# Mutating a minibinder against an acyl-CoA thioester hydrolase

The target was an acyl-CoA thioester hydrolase from Alphaproteobacteria.

Target sequence: MTSESEAAGFRQDDWYCLPLRIYYEDTDAGGIVYYANYLRFAERARTEMLRHAGIEQQAFRAQNGLIFAVSSCQIHYRQPARLDDRIIVKTRVEAMTAARIKMQQEIWRDGDRLTDLEVWIVCLREDGRPARVPSMVKASLELFTREGKAD

Starting binder: QKPYDSLTINLNYKGKPISLIFTKEGFKENLKSFKKDIEKIKDPEDRKYAEIIYEQIKEDLEQ

This is the structural model for those sequences.
Amino acid sequence: MTSESEAAGFRQDDWYCLPLRIYYEDTDAGGIVYYANYLRFAERARTEMLRHAGIEQQAFRAQNGLIFAVSSCQIHYRQPARLDDRIIVKTRVEAMTAARIKMQQEIWRDGDRLTDLEVWIVCLREDGRPARVPSMVKASLELFTREGKAD
Amino acid sequence: QKPYDSLTINLNYKGKPISLIFTKEGFKENLKSFKKDIEKIKDPEDRKYAEIIYEQIKEDLEQ
């Protein structure tokens, strides 16, 4: 049983927020976060948002025969994160279709937005064919759905 | 690990974003065009960061 006091992140309005620290392992020789690691931070944040909403992906797969996969990602690098920075990865659902979930993610250092992403997630059967996003998943994600759906 | 079907990388540039599109094919030609577009960035800080991103991508993909 995981205690709620041990949650990796928190909700603020309709955003799930995951605080992270930048370590040497995240940076290149010049102390700038490696471009690909922003994608890893974003993936971690999406995973933790799902967990916060009650969706544990291994159990979900076992129970439903379904997985979530990224079909496309658009990422905009605006300013670098550097060694020792504290960042917050914010994640919000922008839209859902029958088989896909569109998410907006933003990576902030204090008042500066360093990076933003638009991510399309597809729901798939284990054989790789598209599947409908279960209604209970959509309901669970309402906490983190853009204004006009959550309030 | 399953790769993205596509990944679009956008950099700061006034007006239109400078974009690199990763697919499973054709990224070498896109990378050359991307470098040329970065050289057109007028703001020196934006260009410097864009050049750092370019070099990281190049190292990652052309090793």

All structures and changes in binding described here were predicted by computer, and none was measured in the lab.

## The binder's first strand and its flanking loops

Trial 1, Tyr4 to Met with Leu11 to Asn, yielded a binder predicted to grip the target less firmly than the starting design. In the loop before the strand, Met4 kept the tyrosine's contact with target Val70 and added Cys73. Within the strand, Leu11 had rested against target Tyr77, which the polar Asn11 only grazed. That loss of nonpolar contact was the likelier cause.

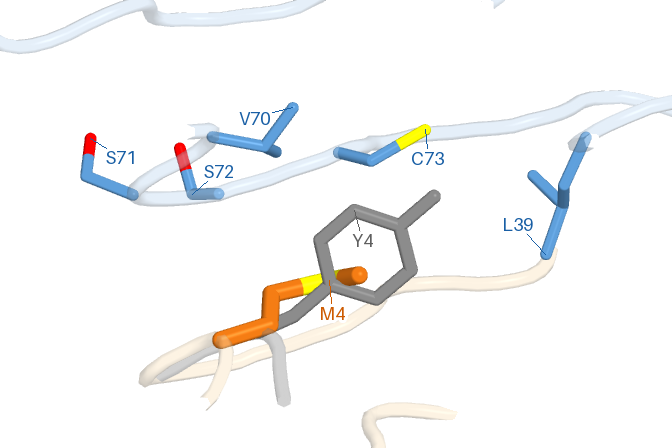
Binder Tyr4 to Met near target Leu39, Val70 and Cys73, with the old side chain gray, the new one orange and target residues blue. These views use one predicted model apiece and draw its polar contacts as dashes; only those that persist from model to model count as bonds in the text.

In trial 2, Asn10 to Ile with Leu11 to Lys was expected to weaken the complex. Asn10 had formed backbone hydrogen bonds with target Ile75 and Tyr77 and lain against His76, but neither new residue held a lasting contact. The binder shifted, losing backbone bonds to target Ser71 and Cys73, and its Phe22 met target Leu39 in place of Leu7. The pairing between binder and target strands appeared to have been disrupted.

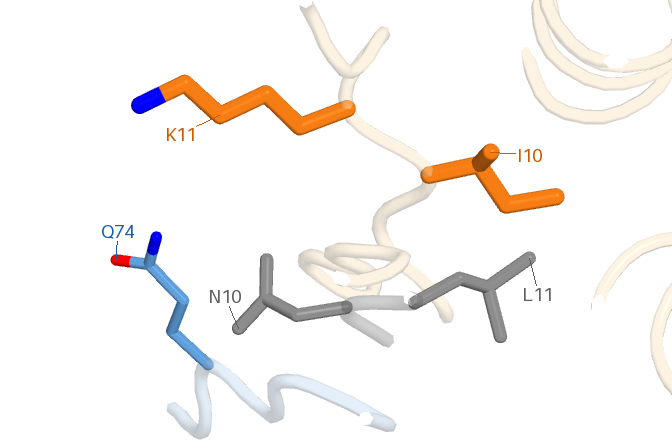
Asn10 to Ile and Leu11 to Lys with target Gln74, the old binder superimposed on the new pose.

Trial 3 set Lys2 to Ile with Asn12 to Gly against the starting design, and the predicted advantage went to the variant. Position 2 had no stable target contact in either form. Asn12 had touched target Arg78 and hydrogen-bonded to its backbone. Gly12 instead bonded through its own backbone to target His76, while binder Tyr13 settled against Arg78. Glycine's flexibility may have allowed this rearrangement. Both mutations were carried forward.

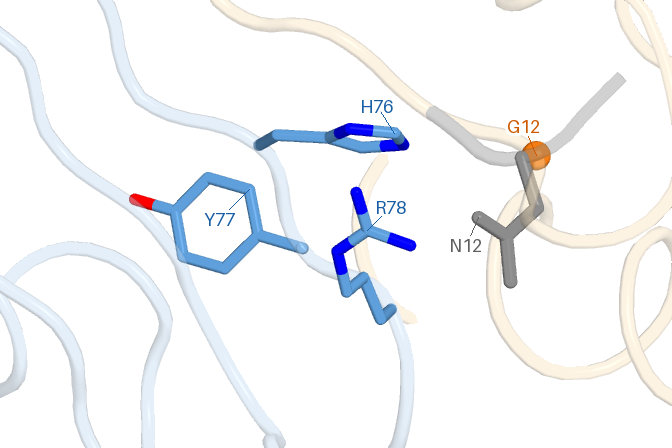
Asn12 to Gly beside target His76, Tyr77 and Arg78.

Trial 4, Asn10 to Thr with Gly26 to Asn, gave a firmer predicted grip than the best design so far. Thr10 preserved the backbone pairing with target Ile75 and Tyr77 and the contact with His76, but lacked an additional bond from Asn10 to the Ile75 backbone. Binder Ile9 lost touch with target Tyr35, and position 26 stayed off the interface. The contacts did not explain the gain, although threonine's preference for strands could have contributed. Both mutations were kept.

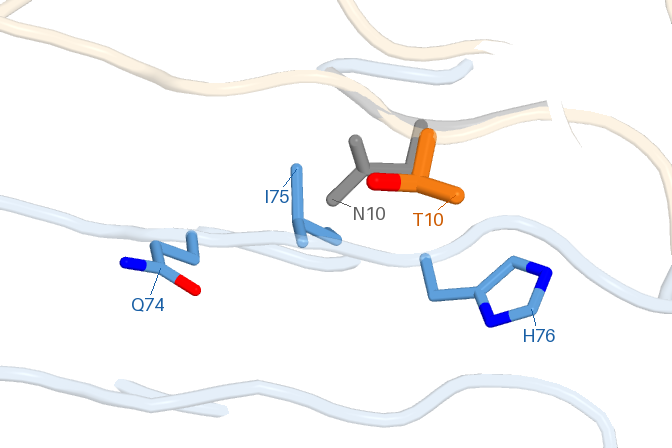
Asn10 to Thr alongside target Gln74, Ile75 and His76.

## The strand and the second helix around target Tyr35

In trial 5, Ile9 to Phe with Asp60 to Ile was expected to weaken the complex greatly. Ile9 had touched target Tyr77, and the larger Phe9 also reached Tyr35 and Ile75. In the binder's second helix, Ile60 stayed against Tyr35 but could not replace the aspartate's hydrogen bond to it. Binder Tyr13 also lost its bond to target Gln79. The extra nonpolar contact evidently did not compensate.

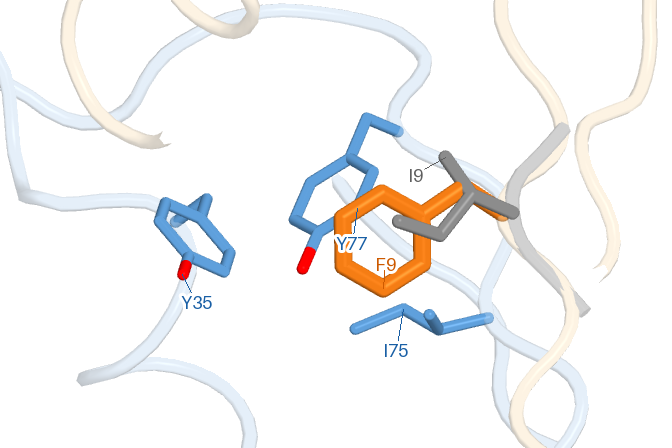
Ile9 to Phe among target Tyr35, Ile75 and Tyr77.

Trial 6 compared Leu7 to Phe plus Asp60 to Phe with the best design so far, and the prediction went against the variant. Phe7 met the same target residues as leucine: Leu39, Cys73 and Ile75. Phe60 lost the hydrogen bond to target Tyr35 and scarcely reached that residue, making position 60 the more likely source of the decline.

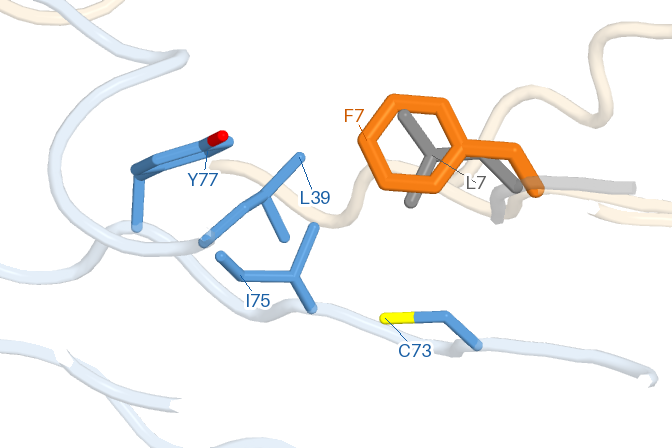
Leu7 to Phe with target Leu39, Cys73, Ile75 and Tyr77.

Trial 7, Thr8 to Phe with Tyr13 to Ala, produced a binder modelled to hold the target far less firmly. Phe8 retained threonine's backbone bonds to target Cys73 and Ile75 and its contact with Gln74. Tyr13 had lain across target Arg78 and Gln79 and hydrogen-bonded to the latter, whereas the small Ala13 reached only Arg78. This suggested that the tyrosine helped secure that end of the interface.

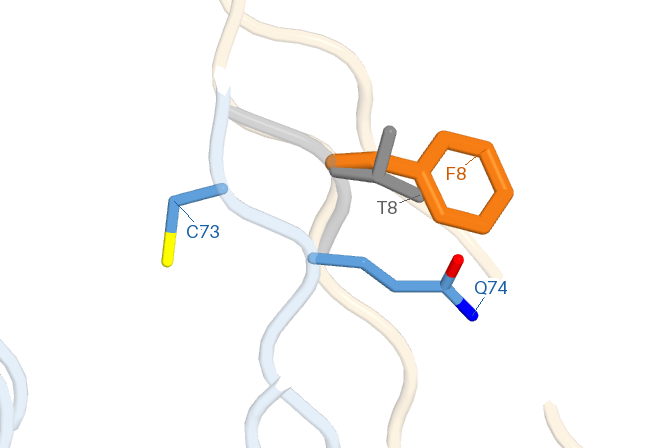
Thr8 to Phe next to target Cys73 and Gln74.

In trial 8, Ser6 to Ile with Asp60 to Phe was predicted to loosen the complex. Ile6 kept serine's backbone bond to target Cys73 and added one to Ser71. Phe60 again only brushed target Tyr35 and formed no hydrogen bond, a loss that the extended strand pairing apparently could not offset.

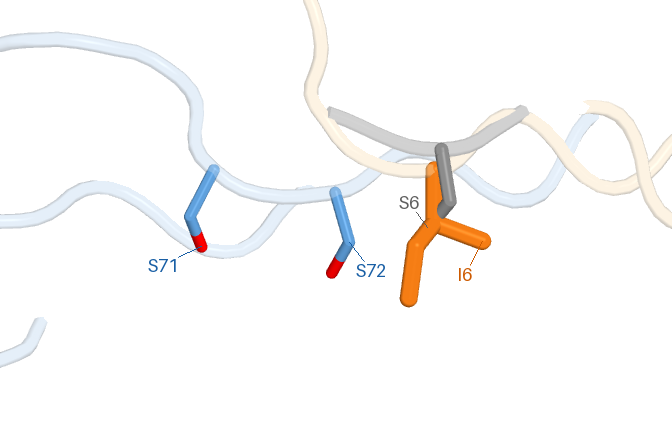
Ser6 to Ile beside target Ser71 and Ser72.

Trial 9 matched Asp5 to Glu plus Asp60 to Ser against the best design so far, and predicted binding came out roughly tied. Glu5 kept the backbone bond to target Ser71 and also leaned against that residue. Ser60 gave up the aspartate's packing against target Tyr35 but preserved the hydrogen bond, hinting that the bond mattered more than bulk. Neither mutation was adopted.

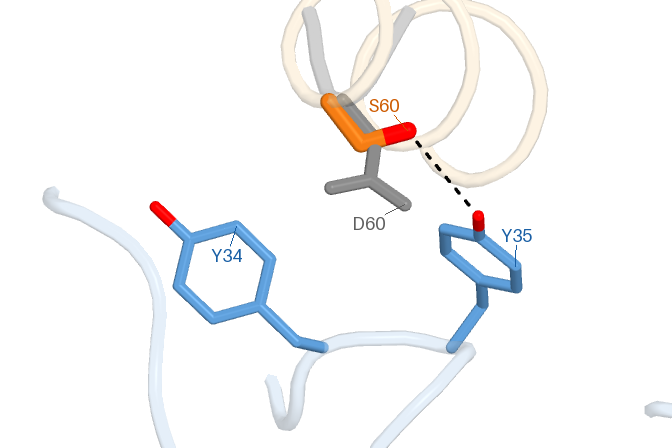
Asp60 to Ser near target Tyr34 and Tyr35.

## Around target Tyr77 and the neighbouring loop

Trial 10, Pro17 to Ser with Tyr49 to Phe, yielded a weaker predicted grip. Pro17, in a binder loop, had made only glancing contact with target His76, and Ser17 made no consistent contact. Phe49, in the second helix, covered target Tyr77 through Pro80 just as tyrosine had. The contacts offered little explanation, though losing proline's rigidity or tyrosine's hydroxyl might have mattered.

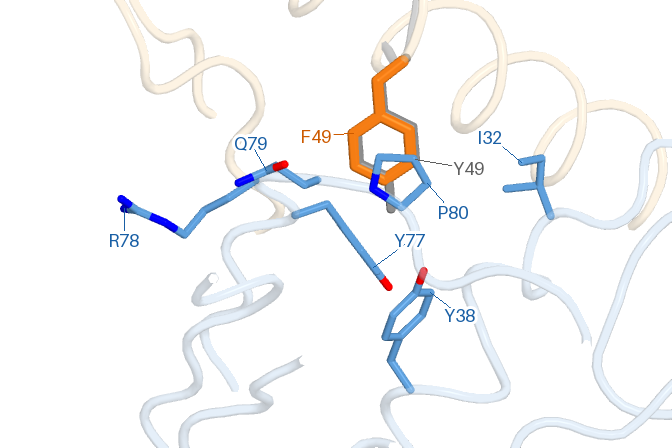
Tyr49 to Phe with target Ile32, Tyr38 and Tyr77 through Pro80.

In trial 11, Leu11 to Pro with Gly12 to Asp was expected to weaken the complex severely. Asp12 exchanged glycine's bond to target His76 for a backbone bond to Tyr77 and a salt bridge with Arg78. However, Pro11 hardly reached Tyr77, binder Tyr13 lost its Arg78 contact and Gln79 bond, and binder Asp5 lost its bond to Ser71. Proline lacks a backbone NH and fits strands poorly, so it may have distorted this segment.

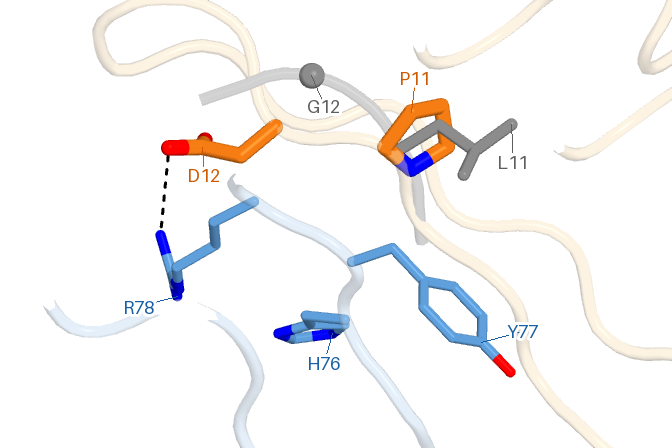
Leu11 to Pro and Gly12 to Asp beside target His76, Tyr77 and Arg78.

Trial 12 weighed Leu7 to Met plus Thr10 to Asn against the best design so far, and the variant was at a predicted disadvantage. Met7 touched target Leu39 and Ile75 but lost Cys73. Asn10 made the same contacts as threonine, and binder Pro17 now rested against target His76. The result fitted a preference for threonine at position 10, but the lost Cys73 contact could also have contributed.

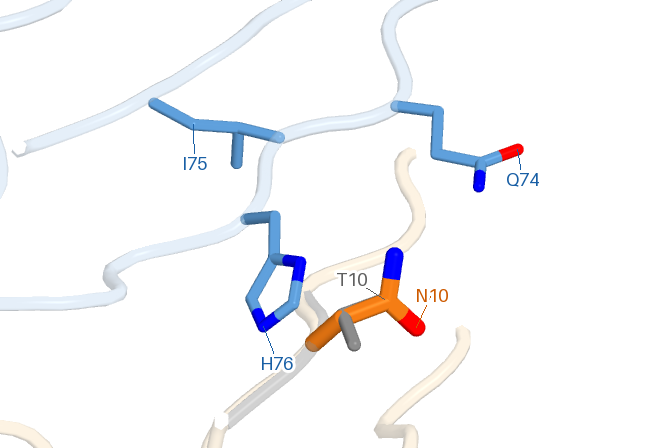
Thr10 to Asn alongside target Gln74, Ile75 and His76.

Trial 13, Gln1 to Ser with Leu11 to Lys, gave a binder predicted to grip much less firmly. Position 1 had no regular target contact before or after. Lys11 still lay against target Tyr77, and binder Ile9 gained Ile75, but Tyr13 lost its Arg78 contact and Gln79 bond, and Asp5 its Ser71 bond. A positive charge near target Arg78 may have unsettled the adjoining binder loop.

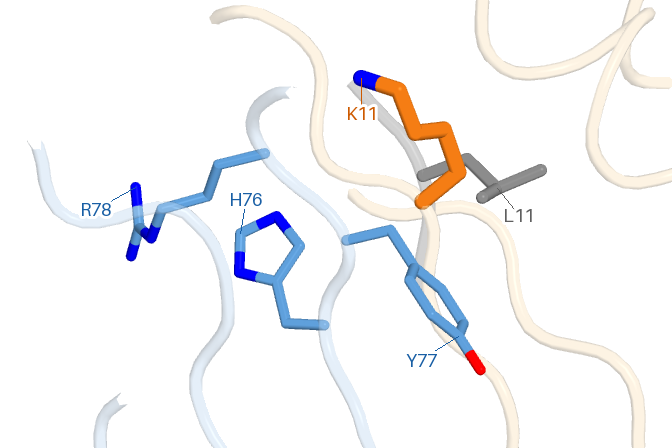
Leu11 to Lys near target His76, Tyr77 and Arg78.

In trial 14, Ile9 to Phe with Leu11 to Tyr was expected to leave the complex far weaker. Phe9 again added target Tyr35 and Ile75 to its Tyr77 contact, and Tyr11 touched Tyr77 as leucine had. Yet binder Ile53 lost contact with Tyr35, and Tyr13 lost its bond to Gln79. The larger rings probably crowded the space where the binder's strand and helix met the target.

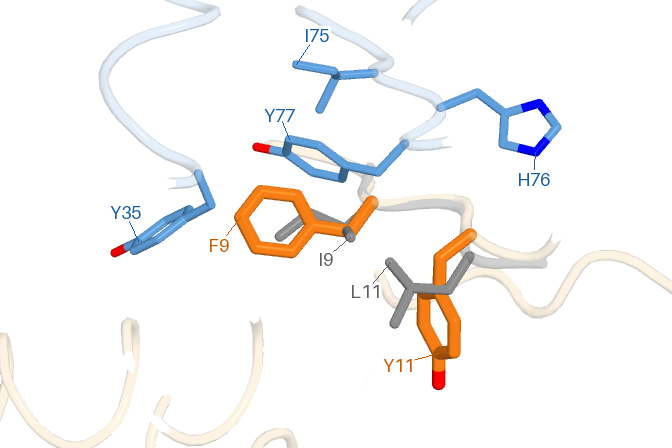
Ile9 to Phe and Leu11 to Tyr among target Tyr35, Ile75, His76 and Tyr77.

## The helix end and the strand's nonpolar face

Trial 15 put Gln1 to Glu with Asp60 to Leu against the best design so far, which kept the advantage in predicted binding. Position 1 remained off the interface. Leu60 rested against target Tyr35 without the aspartate's hydrogen bond. With the partner mutation making no contact, this was the clearest sign that position 60 favored a polar side chain.

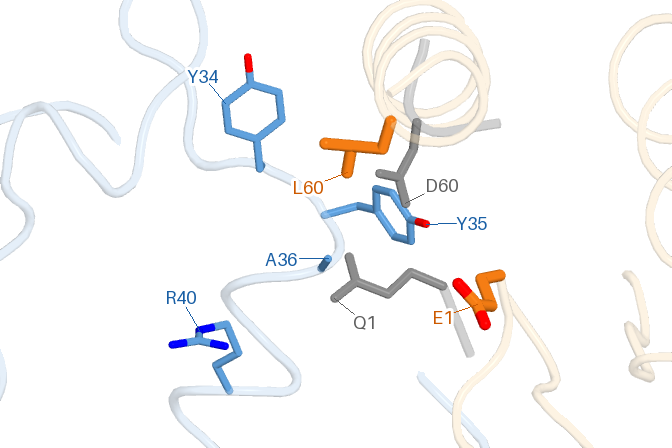
Asp60 to Leu and Gln1 to Glu, shown with target Tyr34, Tyr35, Ala36 and Arg40.

Trial 16, Leu11 to Gln with Tyr13 to Gln, yielded a far weaker modelled grip. Neither glutamine kept a stable hold on the target, so the original residues' contacts with target Tyr77, Arg78 and Gln79 disappeared. Flexible polar side chains seemed poor substitutes for leucine's nonpolar surface and tyrosine's ring.

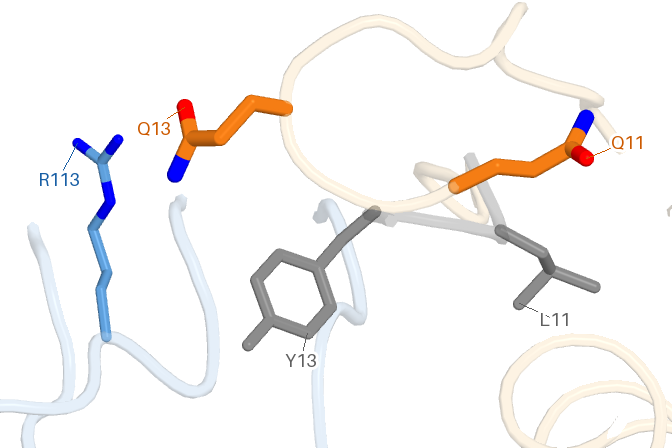
Leu11 to Gln and Tyr13 to Gln with target Arg113, the old binder superimposed on the new pose.

In trial 17, Leu7 to Met with Ile57 to Leu was expected to strengthen the complex. This time Met7 retained leucine's contacts with target Leu39, Cys73 and Ile75, while Leu57, like isoleucine, sat against Tyr35. Binder Pro3 gained contact with Leu39, and Asp5 lost its backbone bond to Ser71. A subtly better nonpolar fit was plausible, but neither mutation could be credited alone, especially as Met7 had been part of the decline in trial 12. Both were kept.

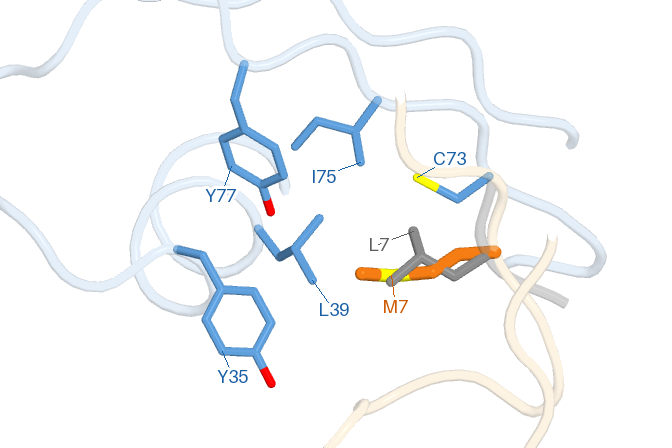
Leu7 to Met with target Tyr35, Leu39, Cys73, Ile75 and Tyr77.

## The whole interface

The best design overall came from trial 17 and carried Ile2, Met7, Thr10, Gly12, Asn26 and Leu57. It was predicted to bind far better than the starting design, with a confidently modelled interface.

Final binder: QIPYDSMTITLGYKGKPISLIFTKENFKENLKSFKKDIEKIKDPEDRKYAEIIYEQLKEDLEQ

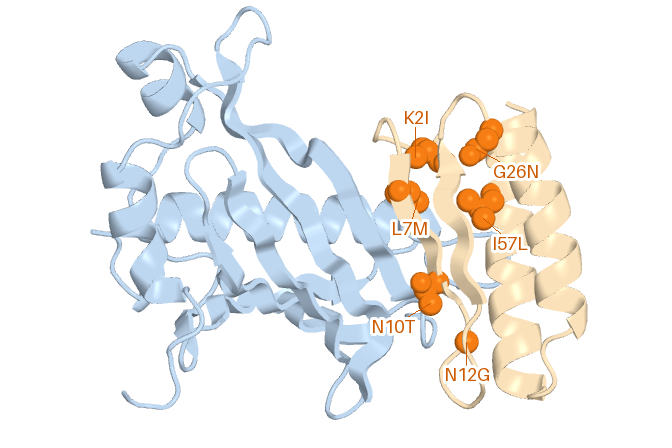
The final complex, with the target pale blue, the binder pale orange and side chains that differ from the start as orange spheres.

Because mutations came in pairs, preferences at single positions remained inferences. The predictions favored a binder strand whose backbone paired, at positions 8 and 10, with target Cys73, Ile75 and Tyr77, with threonine at both positions. Its nonpolar face did best with Met7 against target Leu39, Cys73 and Ile75, and with the medium-sized Ile9 and Leu11 against Tyr77. Beyond the strand, the favored pairing was flexible Gly12 with Tyr13, which covered target Arg78 and bonded to Gln79.

In the binder's second helix, Tyr49 lay along target Tyr77 through Pro80, and nonpolar Ile53 and Leu57 met Tyr35. Ile52 touched target Ile32, and Gln56 bonded to Asp28 and the nearby backbone, though positions 52, 53 and 56 were never varied. Position 60 favored a small hydrogen-bonding partner for target Tyr35, such as aspartate or serine.

The predictions argued against phenylalanine at position 9, polar, charged, aromatic or proline replacements for Leu11, removal of the Tyr13 ring, and nonpolar residues at position 60. New contacts did not pay when they came at the expense of these anchors.